Biochemist: The target is an SMI1/KNR4 family protein from Pseudomonadota, with this sequence: MTCYLFDQKSLPEGFQFPQSFLDVVGRDVLPDLQPWRFLCQSPKDADGWMLAVQRLYPTRKLVPFALWVGSDDVACFDGGGASDDPVVHYVHAYASAGWEDRGNVPNFGEWLKAATEQSASFKAQVDDQ

The starting design is an 84-residue minibinder: MSPSRTSLIALIVERNPGDEERALALAREFLGPDEDVERVARRYYQAVREGILTRAQVKFNLRRAYPEFSEEDRRIYRRILRLA

Predicted complex (target, then binder):
Amino acid sequence: MTCYLFDQKSLPEGFQFPQSFLDVVGRDVLPDLQPWRFLCQSPKDADGWMLAVQRLYPTRKLVPFALWVGSDDVACFDGGGASDDPVVHYVHAYASAGWEDRGNVPNFGEWLKAATEQSASFKAQVDDQ
Amino acid sequence: MSPSRTSLIALIVERNPGDEERALALAREFLGPDEDVERVARRYYQAVREGILTRAQVKFNLRRAYPEFSEEDRRIYRRILRLA
């Protein structure tokens, strides 16, 4: 599977994807993090969410990379700093006032750890049926 | 729109997988006729058709959202369940 990453001109100036993210999405088989879904699996979804995030939150320089399916919660890199391992923000797309910002974690590695735990909880619930 | 509302739209859509117009009509009736409701419902309907948004996913999302439901959200939830 070829992972779609945005053209450089679509990204905030100076933004670089962290190596930890590139190592994961560069694999032949992406980790199954259901209900999280990496946007890079679909150029249409990746571009659509980039435009949505840019339109909805124009001052935040967010770079979306994963979607929680069925809730429109999106994980985004902070594109506003010069960090090579940026903070990950959780945002709720198309939010009414007060629902936009759903927290953050220090970097992709911590996001991946959290997403893995959330996915394990999801899979345990499915098995319990 | 709130996470509670998106989880309810997902429930309506997942319970009406063969009939997009019915799913949209129910979403508008229960959650209101605004364009965000329709936009989210159309996106979730397509995700259900593609097998990305499953019953298990909808149930999990509802369980996570339920503690934050307003009384209005609970009323809508009960109405959706009665359609089954």

Where does it sit?

Structural biologist: Against the target's strand and loop running from L67 to D72, flanked by P35, R37, W49, H92, Y94 and a helix carrying F122 and Q125. The binder meets them with its N-terminus, helices 3 and 4, and the loop between those helices. Every structure here is predicted, and every binding outcome is inferred from those structures, not measured.

Biochemist: What do S2G and S7V do at the binder's N-terminal end?

Structural biologist: Predicted binding is improved, so both enter the working design. Glycine gives up serine's contact with target W99, while V7 in helix 1 reaches target S71, and binder T6 gains a hydrogen bond to that residue's backbone. Neither mutation can be credited separately.

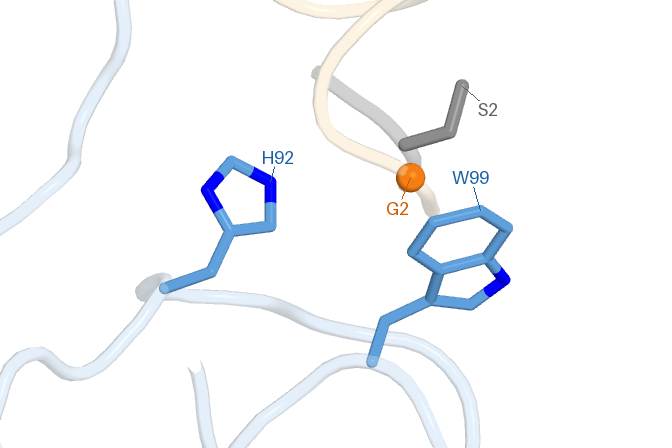
S2G beside target H92 and W99, with the old side chain gray, the new residue orange and target residues blue. Only one of the repeated predictions is pictured each time, with dashes for its possible hydrogen bonds; the text follows the consensus of the predictions, so the two can differ.

Biochemist: And Q57I, in helix 4?

Structural biologist: It is predicted to bind much more tightly, and is kept. Glutamine lies against target Q34 and F122, whereas isoleucine nestles among P35, V69 and F122. That patch is nonpolar, so a compact, branched side chain probably suits it better than a long, polar one.

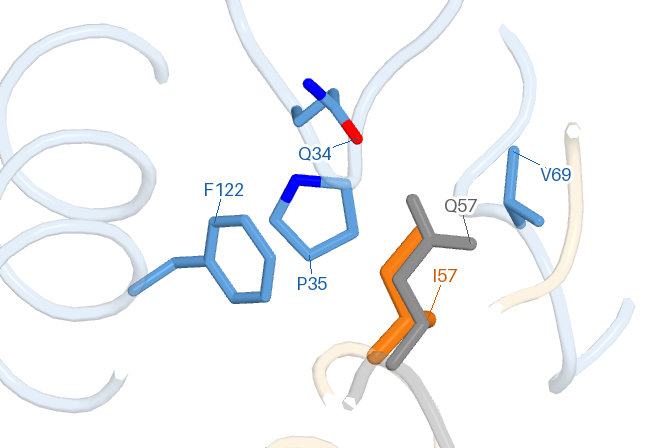
Q57I among target Q34, P35, V69 and F122.

Biochemist: What about M1T with T6Q?

Structural biologist: Predicted binding is essentially unchanged, and neither is kept. Residue 1 loses its backbone hydrogen bonds to target Y94 and S96, while residue 6 trades a hydrogen bond to target S71 for one to H92. This end seems to tolerate rearrangement.

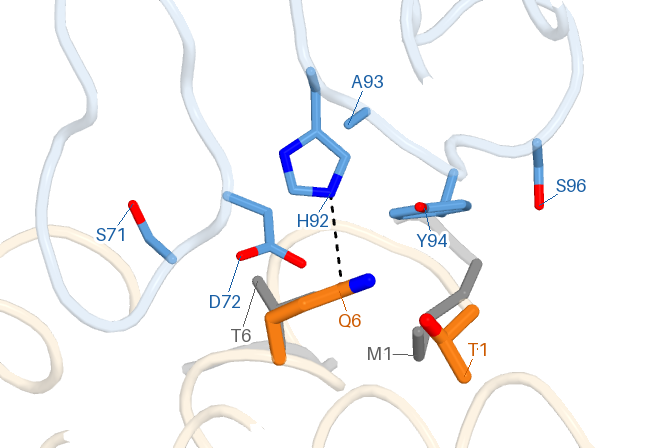
M1T and T6Q near target S71, D72, H92, Y94 and S96.

Biochemist: How does Y44R fare, in helix 3?

Structural biologist: Predicted binding is weaker, so tyrosine stays. It rests on target G70 and D72, hydrogen bonding to D72 and the loop backbone. Arginine forms a salt bridge with D72, but binder R43 already pairs with that carboxylate, so another positive charge may not repay the loss of the ring.

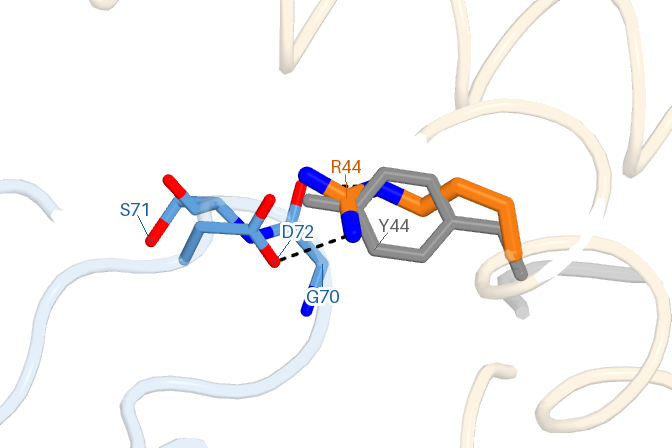
Y44R against target G70, S71 and D72.

Biochemist: And Y44H, together with R5Q?

Structural biologist: That step is predicted to be neutral, leaving the working design as it is. Histidine keeps contact with target G70 but lets go of D72, which binder R39 picks up in a salt bridge, perhaps compensating. Position 5, in helix 1, has no lasting target contact either way.

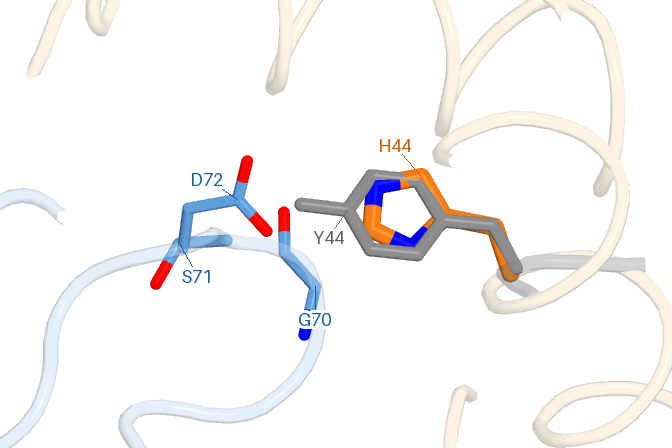
Y44H beside target G70, S71 and D72.

Biochemist: What happens with Y44E plus F60Y, N61H and R63Y in helix 4?

Structural biologist: Predicted binding is greatly reduced, and the set is dropped. Glutamate loses tyrosine's hydrogen bonds and brings negative charge near target D72. Y60 loses target S121, and H61 loses asparagine's hydrogen bond to target W68, though Y63 leans more fully on target Q125. Any of these could contribute.

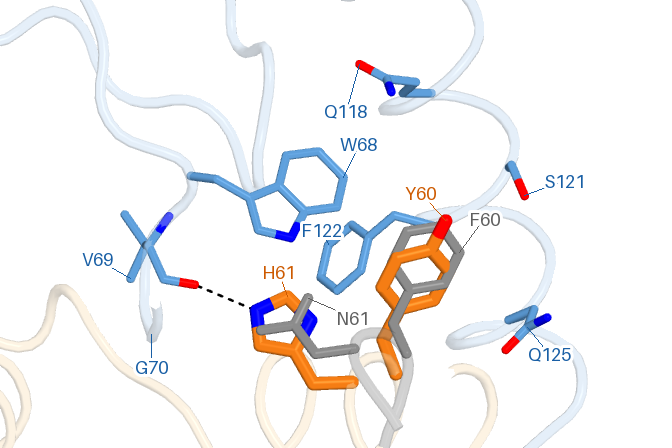
F60Y and N61H with target W68, V69, G70, S121, F122 and Q125.

Biochemist: Suppose N61H comes with I52L, in the loop between helices 3 and 4.

Structural biologist: The design is predicted to bind far more weakly, so neither stays. Leucine retains target R37 but loses V69. Histidine still bonds to the V69 backbone, yet merely rests against target W68, and binder R64 loses its contact with that ring. The missing hydrogen bond is a suspect, although leucine may share the blame.

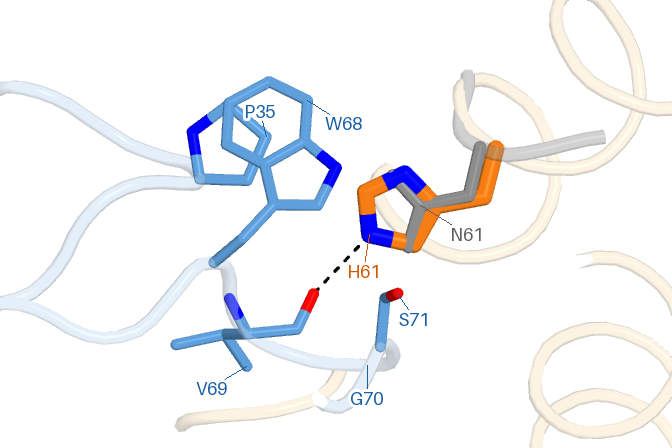
N61H near target P35, W68, V69, G70 and S71.

Biochemist: What about R43G, Y44E, I57M and F60Y?

Structural biologist: Together they are predicted to be deleterious, and are discarded. Glycine removes arginine's contact with target W49 and its salt bridge to D72, while E44 only grazes target G70. M57 exchanges target P35 for Q34, and Y60 loses target P35 and S121. Both helices give up contacts, so no single cause emerges.

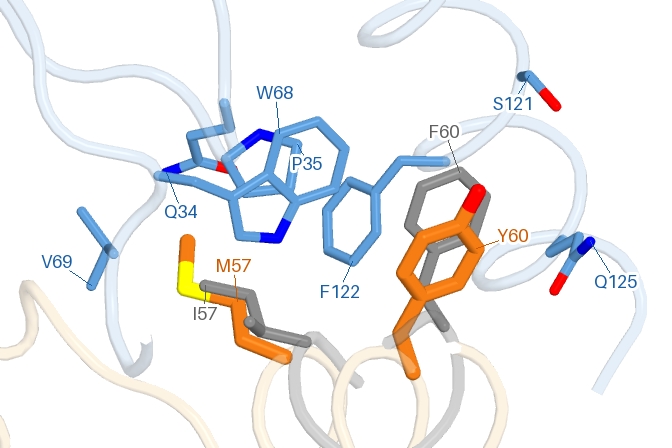
I57M and F60Y amid target Q34, P35, W68, V69, S121 and F122.

Biochemist: And G2S, L31I, Y44H and A47Q?

Structural biologist: Predicted binding is stronger, and all four join the working design. Q47 in helix 3 brushes target L67, V69 and G70, which alanine does not reach. H44 keeps only target G70, but binder R39 gains target D72 and Y94, and binder R43 bonds to the target's S71 backbone. The restored S2 hardly engages, and I31 in helix 2 makes no steady contact. Since Y44H appears earlier in a neutral step, its companions may matter, but none is isolated.

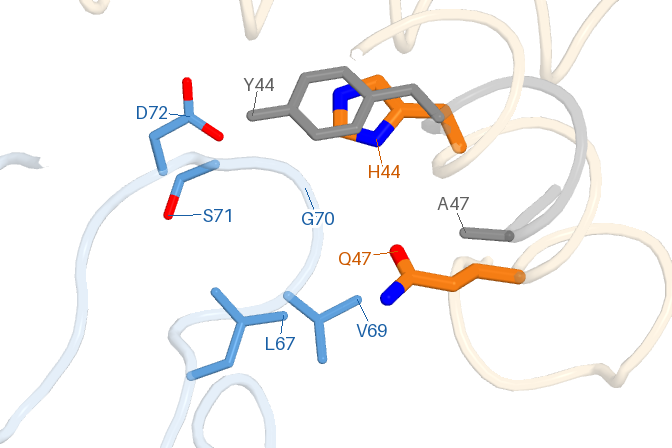
Y44H and A47Q beside target L67, V69, G70, S71 and D72.

Biochemist: What does D34S do?

Structural biologist: It leaves predicted binding about the same and is not adopted. Neither aspartate nor serine in this binder loop holds any contact with the target.

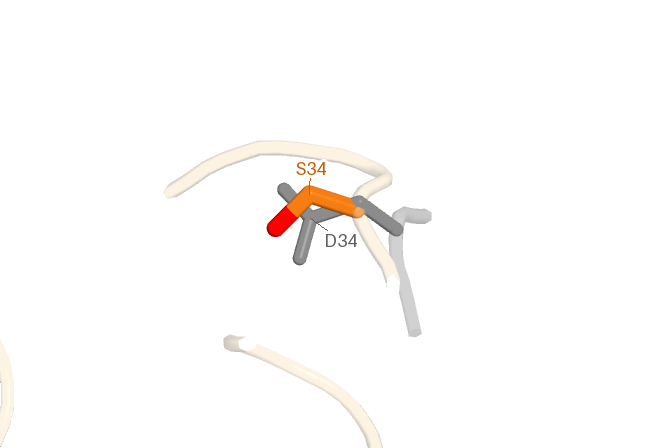
D34S, with no target residue close enough to draw.

Biochemist: How about L11E, H44L, K59R and F60Y?

Structural biologist: Predicted binding is reduced, so the working design stands. R59 gains a hydrogen bond to target Q129 and Y60 gains one to target S121, but Y60 leaves target P35 and binder R39 loses its salt bridge. L44 still touches target G70, and position 11 stays outside the interface. Added hydrogen bonds need not bring a net gain, since polar groups must shed water to form them.

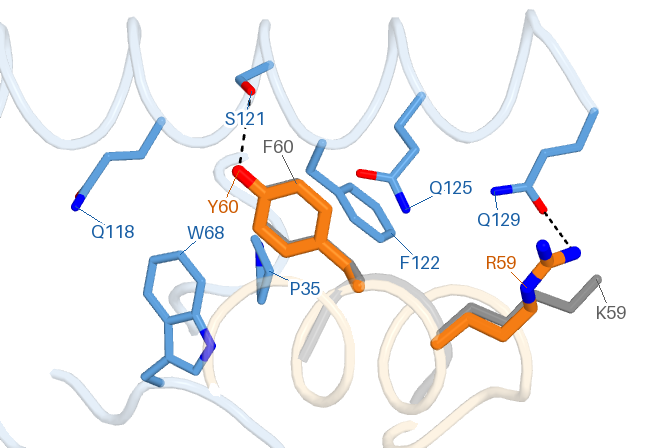
K59R and F60Y with target P35, W68, S121, F122, Q125 and Q129.

Biochemist: And V13A with D19S?

Structural biologist: The pair is predicted to be neutral and is not carried forward. These positions, in helix 1 and the following loop, make no steady target contact before or after.

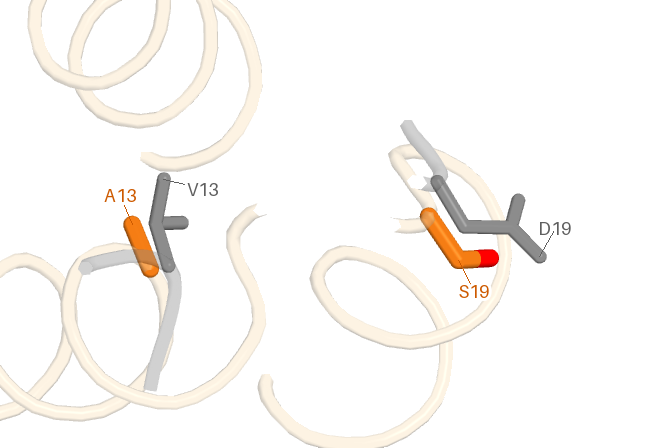
V13A and D19S, with no target residue near enough to show.

Biochemist: What comes of M1W, R39W, I57V and K59Y?

Structural biologist: Predicted binding is much weaker, and none is kept. W39 loses arginine's salt bridge to target D72 and its contact with Y94. W1 lies against Y94 without the earlier backbone hydrogen bond, and Y59 makes no steady contact. V57 retains isoleucine's partners, though binder F60 slips off target P35 and S121. The lost polar contacts are a plausible cause, but not an isolated one.

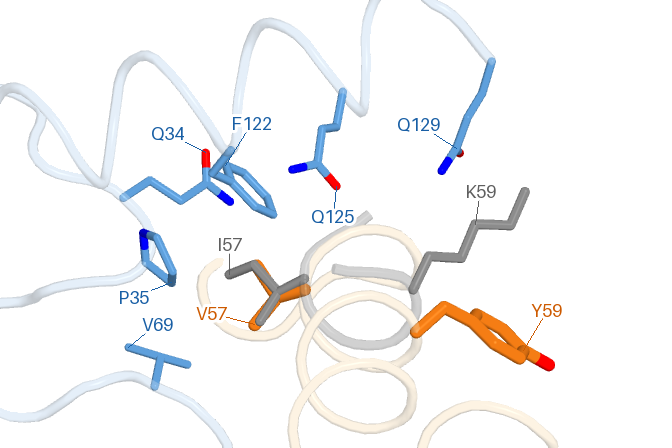
I57V and K59Y near target Q34, P35, V69, F122, Q125 and Q129.

Biochemist: What about T6V, V7Y, R43S and H44R?

Structural biologist: Predicted binding is roughly unchanged, so the working design stays. S43 loses all of arginine's contacts, but R44 takes over the bonds to target D72 and the S71 backbone, while V6 and Y7 settle against the same loop. Arginine at 44 may be more useful when it replaces R43 than when it accompanies it.

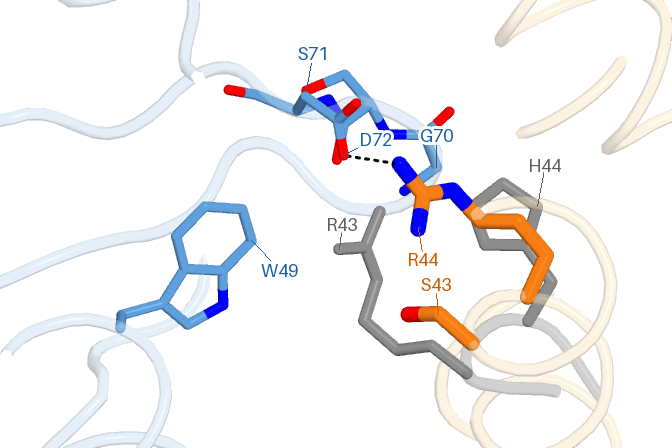
R43S and H44R with target W49, G70, S71 and D72.

Biochemist: And H44F with I57T?

Structural biologist: This step is predicted to be neutral, and is not retained. Phenylalanine touches target S71 as well as G70, while threonine holds target V69 but loses P35 and F122. The changes may offset each other, or threonine's branched shape may be an adequate stand-in for isoleucine.

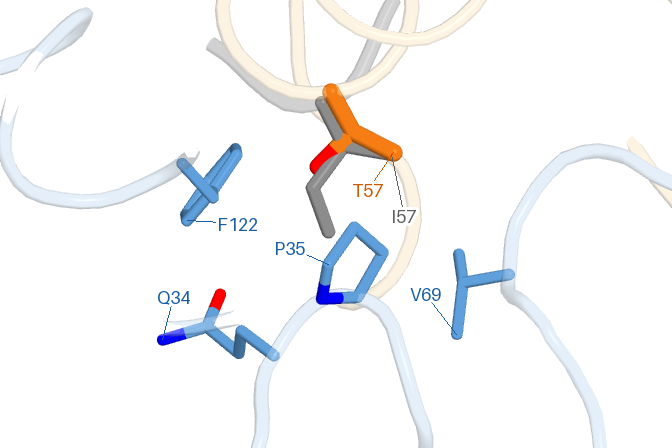
I57T beside target Q34, P35, V69 and F122.

Biochemist: How do V7A, R43W, I52F and A56V fare?

Structural biologist: The design is predicted to bind more weakly, and they are dropped. W43 spreads over target D45, W49 and L67 but forfeits the bonds to S71 and D72. F52 loses target V69, A7 falls out of contact, and V56 adds target V126. The extra bulk apparently fails to make up for the losses.

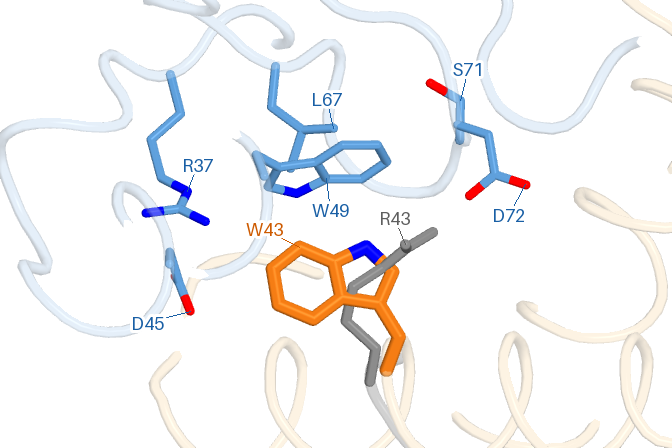
R43W among target R37, D45, W49, L67, S71 and D72.

Biochemist: What does I52K do alone?

Structural biologist: It is predicted to be deleterious, so isoleucine stays. Isoleucine lies across target R37 and V69. Lysine gains a salt bridge to target D45, but abandons V69 and brings positive charge close to R37. Leucine and phenylalanine also lose V69, suggesting that shape matters here, with repulsion probably an added cost for lysine.

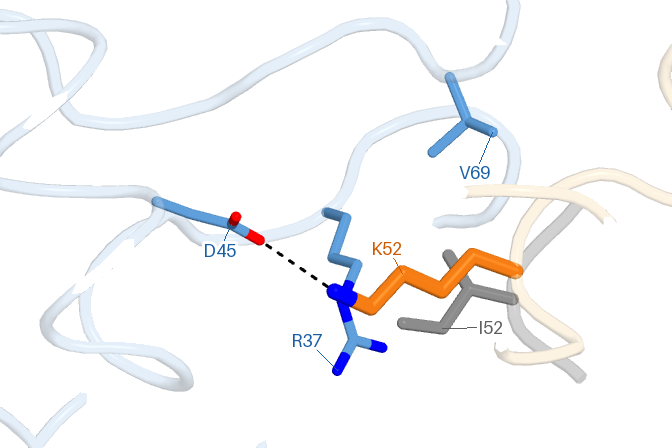
I52K near target R37, D45 and V69.

Biochemist: And R43N with N61F?

Structural biologist: Predicted binding is sharply reduced, and neither is kept. N43 loses target W49, S71 and D72. F61 touches target P35, W68, V69 and G70, but cannot make asparagine's hydrogen bonds to W68 and the V69 backbone. Either mutation, or both, could be responsible.

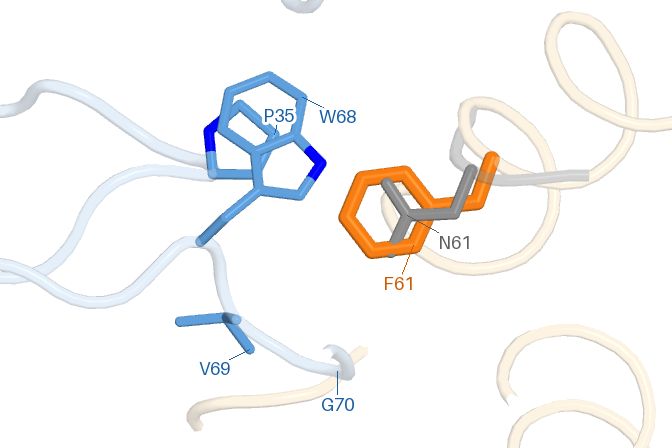
N61F against target P35, W68, V69 and G70.

Biochemist: Which design comes out best overall?

Structural biologist: The one carrying S7V, L31I, Y44H, A47Q and Q57I, which is predicted to bind much more tightly than the start and has a confidently modelled interface: MSPSRTVLIALIVERNPGDEERALALAREFIGPDEDVERVARRHYQQVREGILTRAIVKFNLRRAYPEFSEEDRRIYRRILRLA

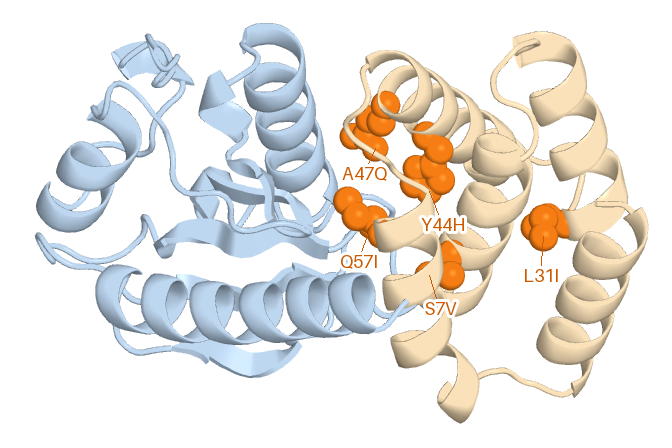
The whole final complex, with the target pale blue, the binder pale orange and side chains that differ from the start as orange spheres.

Biochemist: So what does this target want from a binder?

Structural biologist: The predictions favor well-fitted nonpolar side chains over target P35, W68, V69 and F122. The clearest case is isoleucine at binder position 57, with another isoleucine at 52 spanning target R37 and V69. They also favor phenylalanine at 60 and asparagine at 61, which hydrogen bonds to target W68 and the V69 backbone. Every step replacing either weakens predicted binding, though always alongside other mutations.

Around target D72, they favor arginines at binder positions 39 and 43, with an uncharged ring such as histidine or tyrosine at 44 against target G70. They argue against lysine at 52 and arginine at 44 beside R43, and less directly against glutamate at 44, tyrosine at 60 and rings at 61.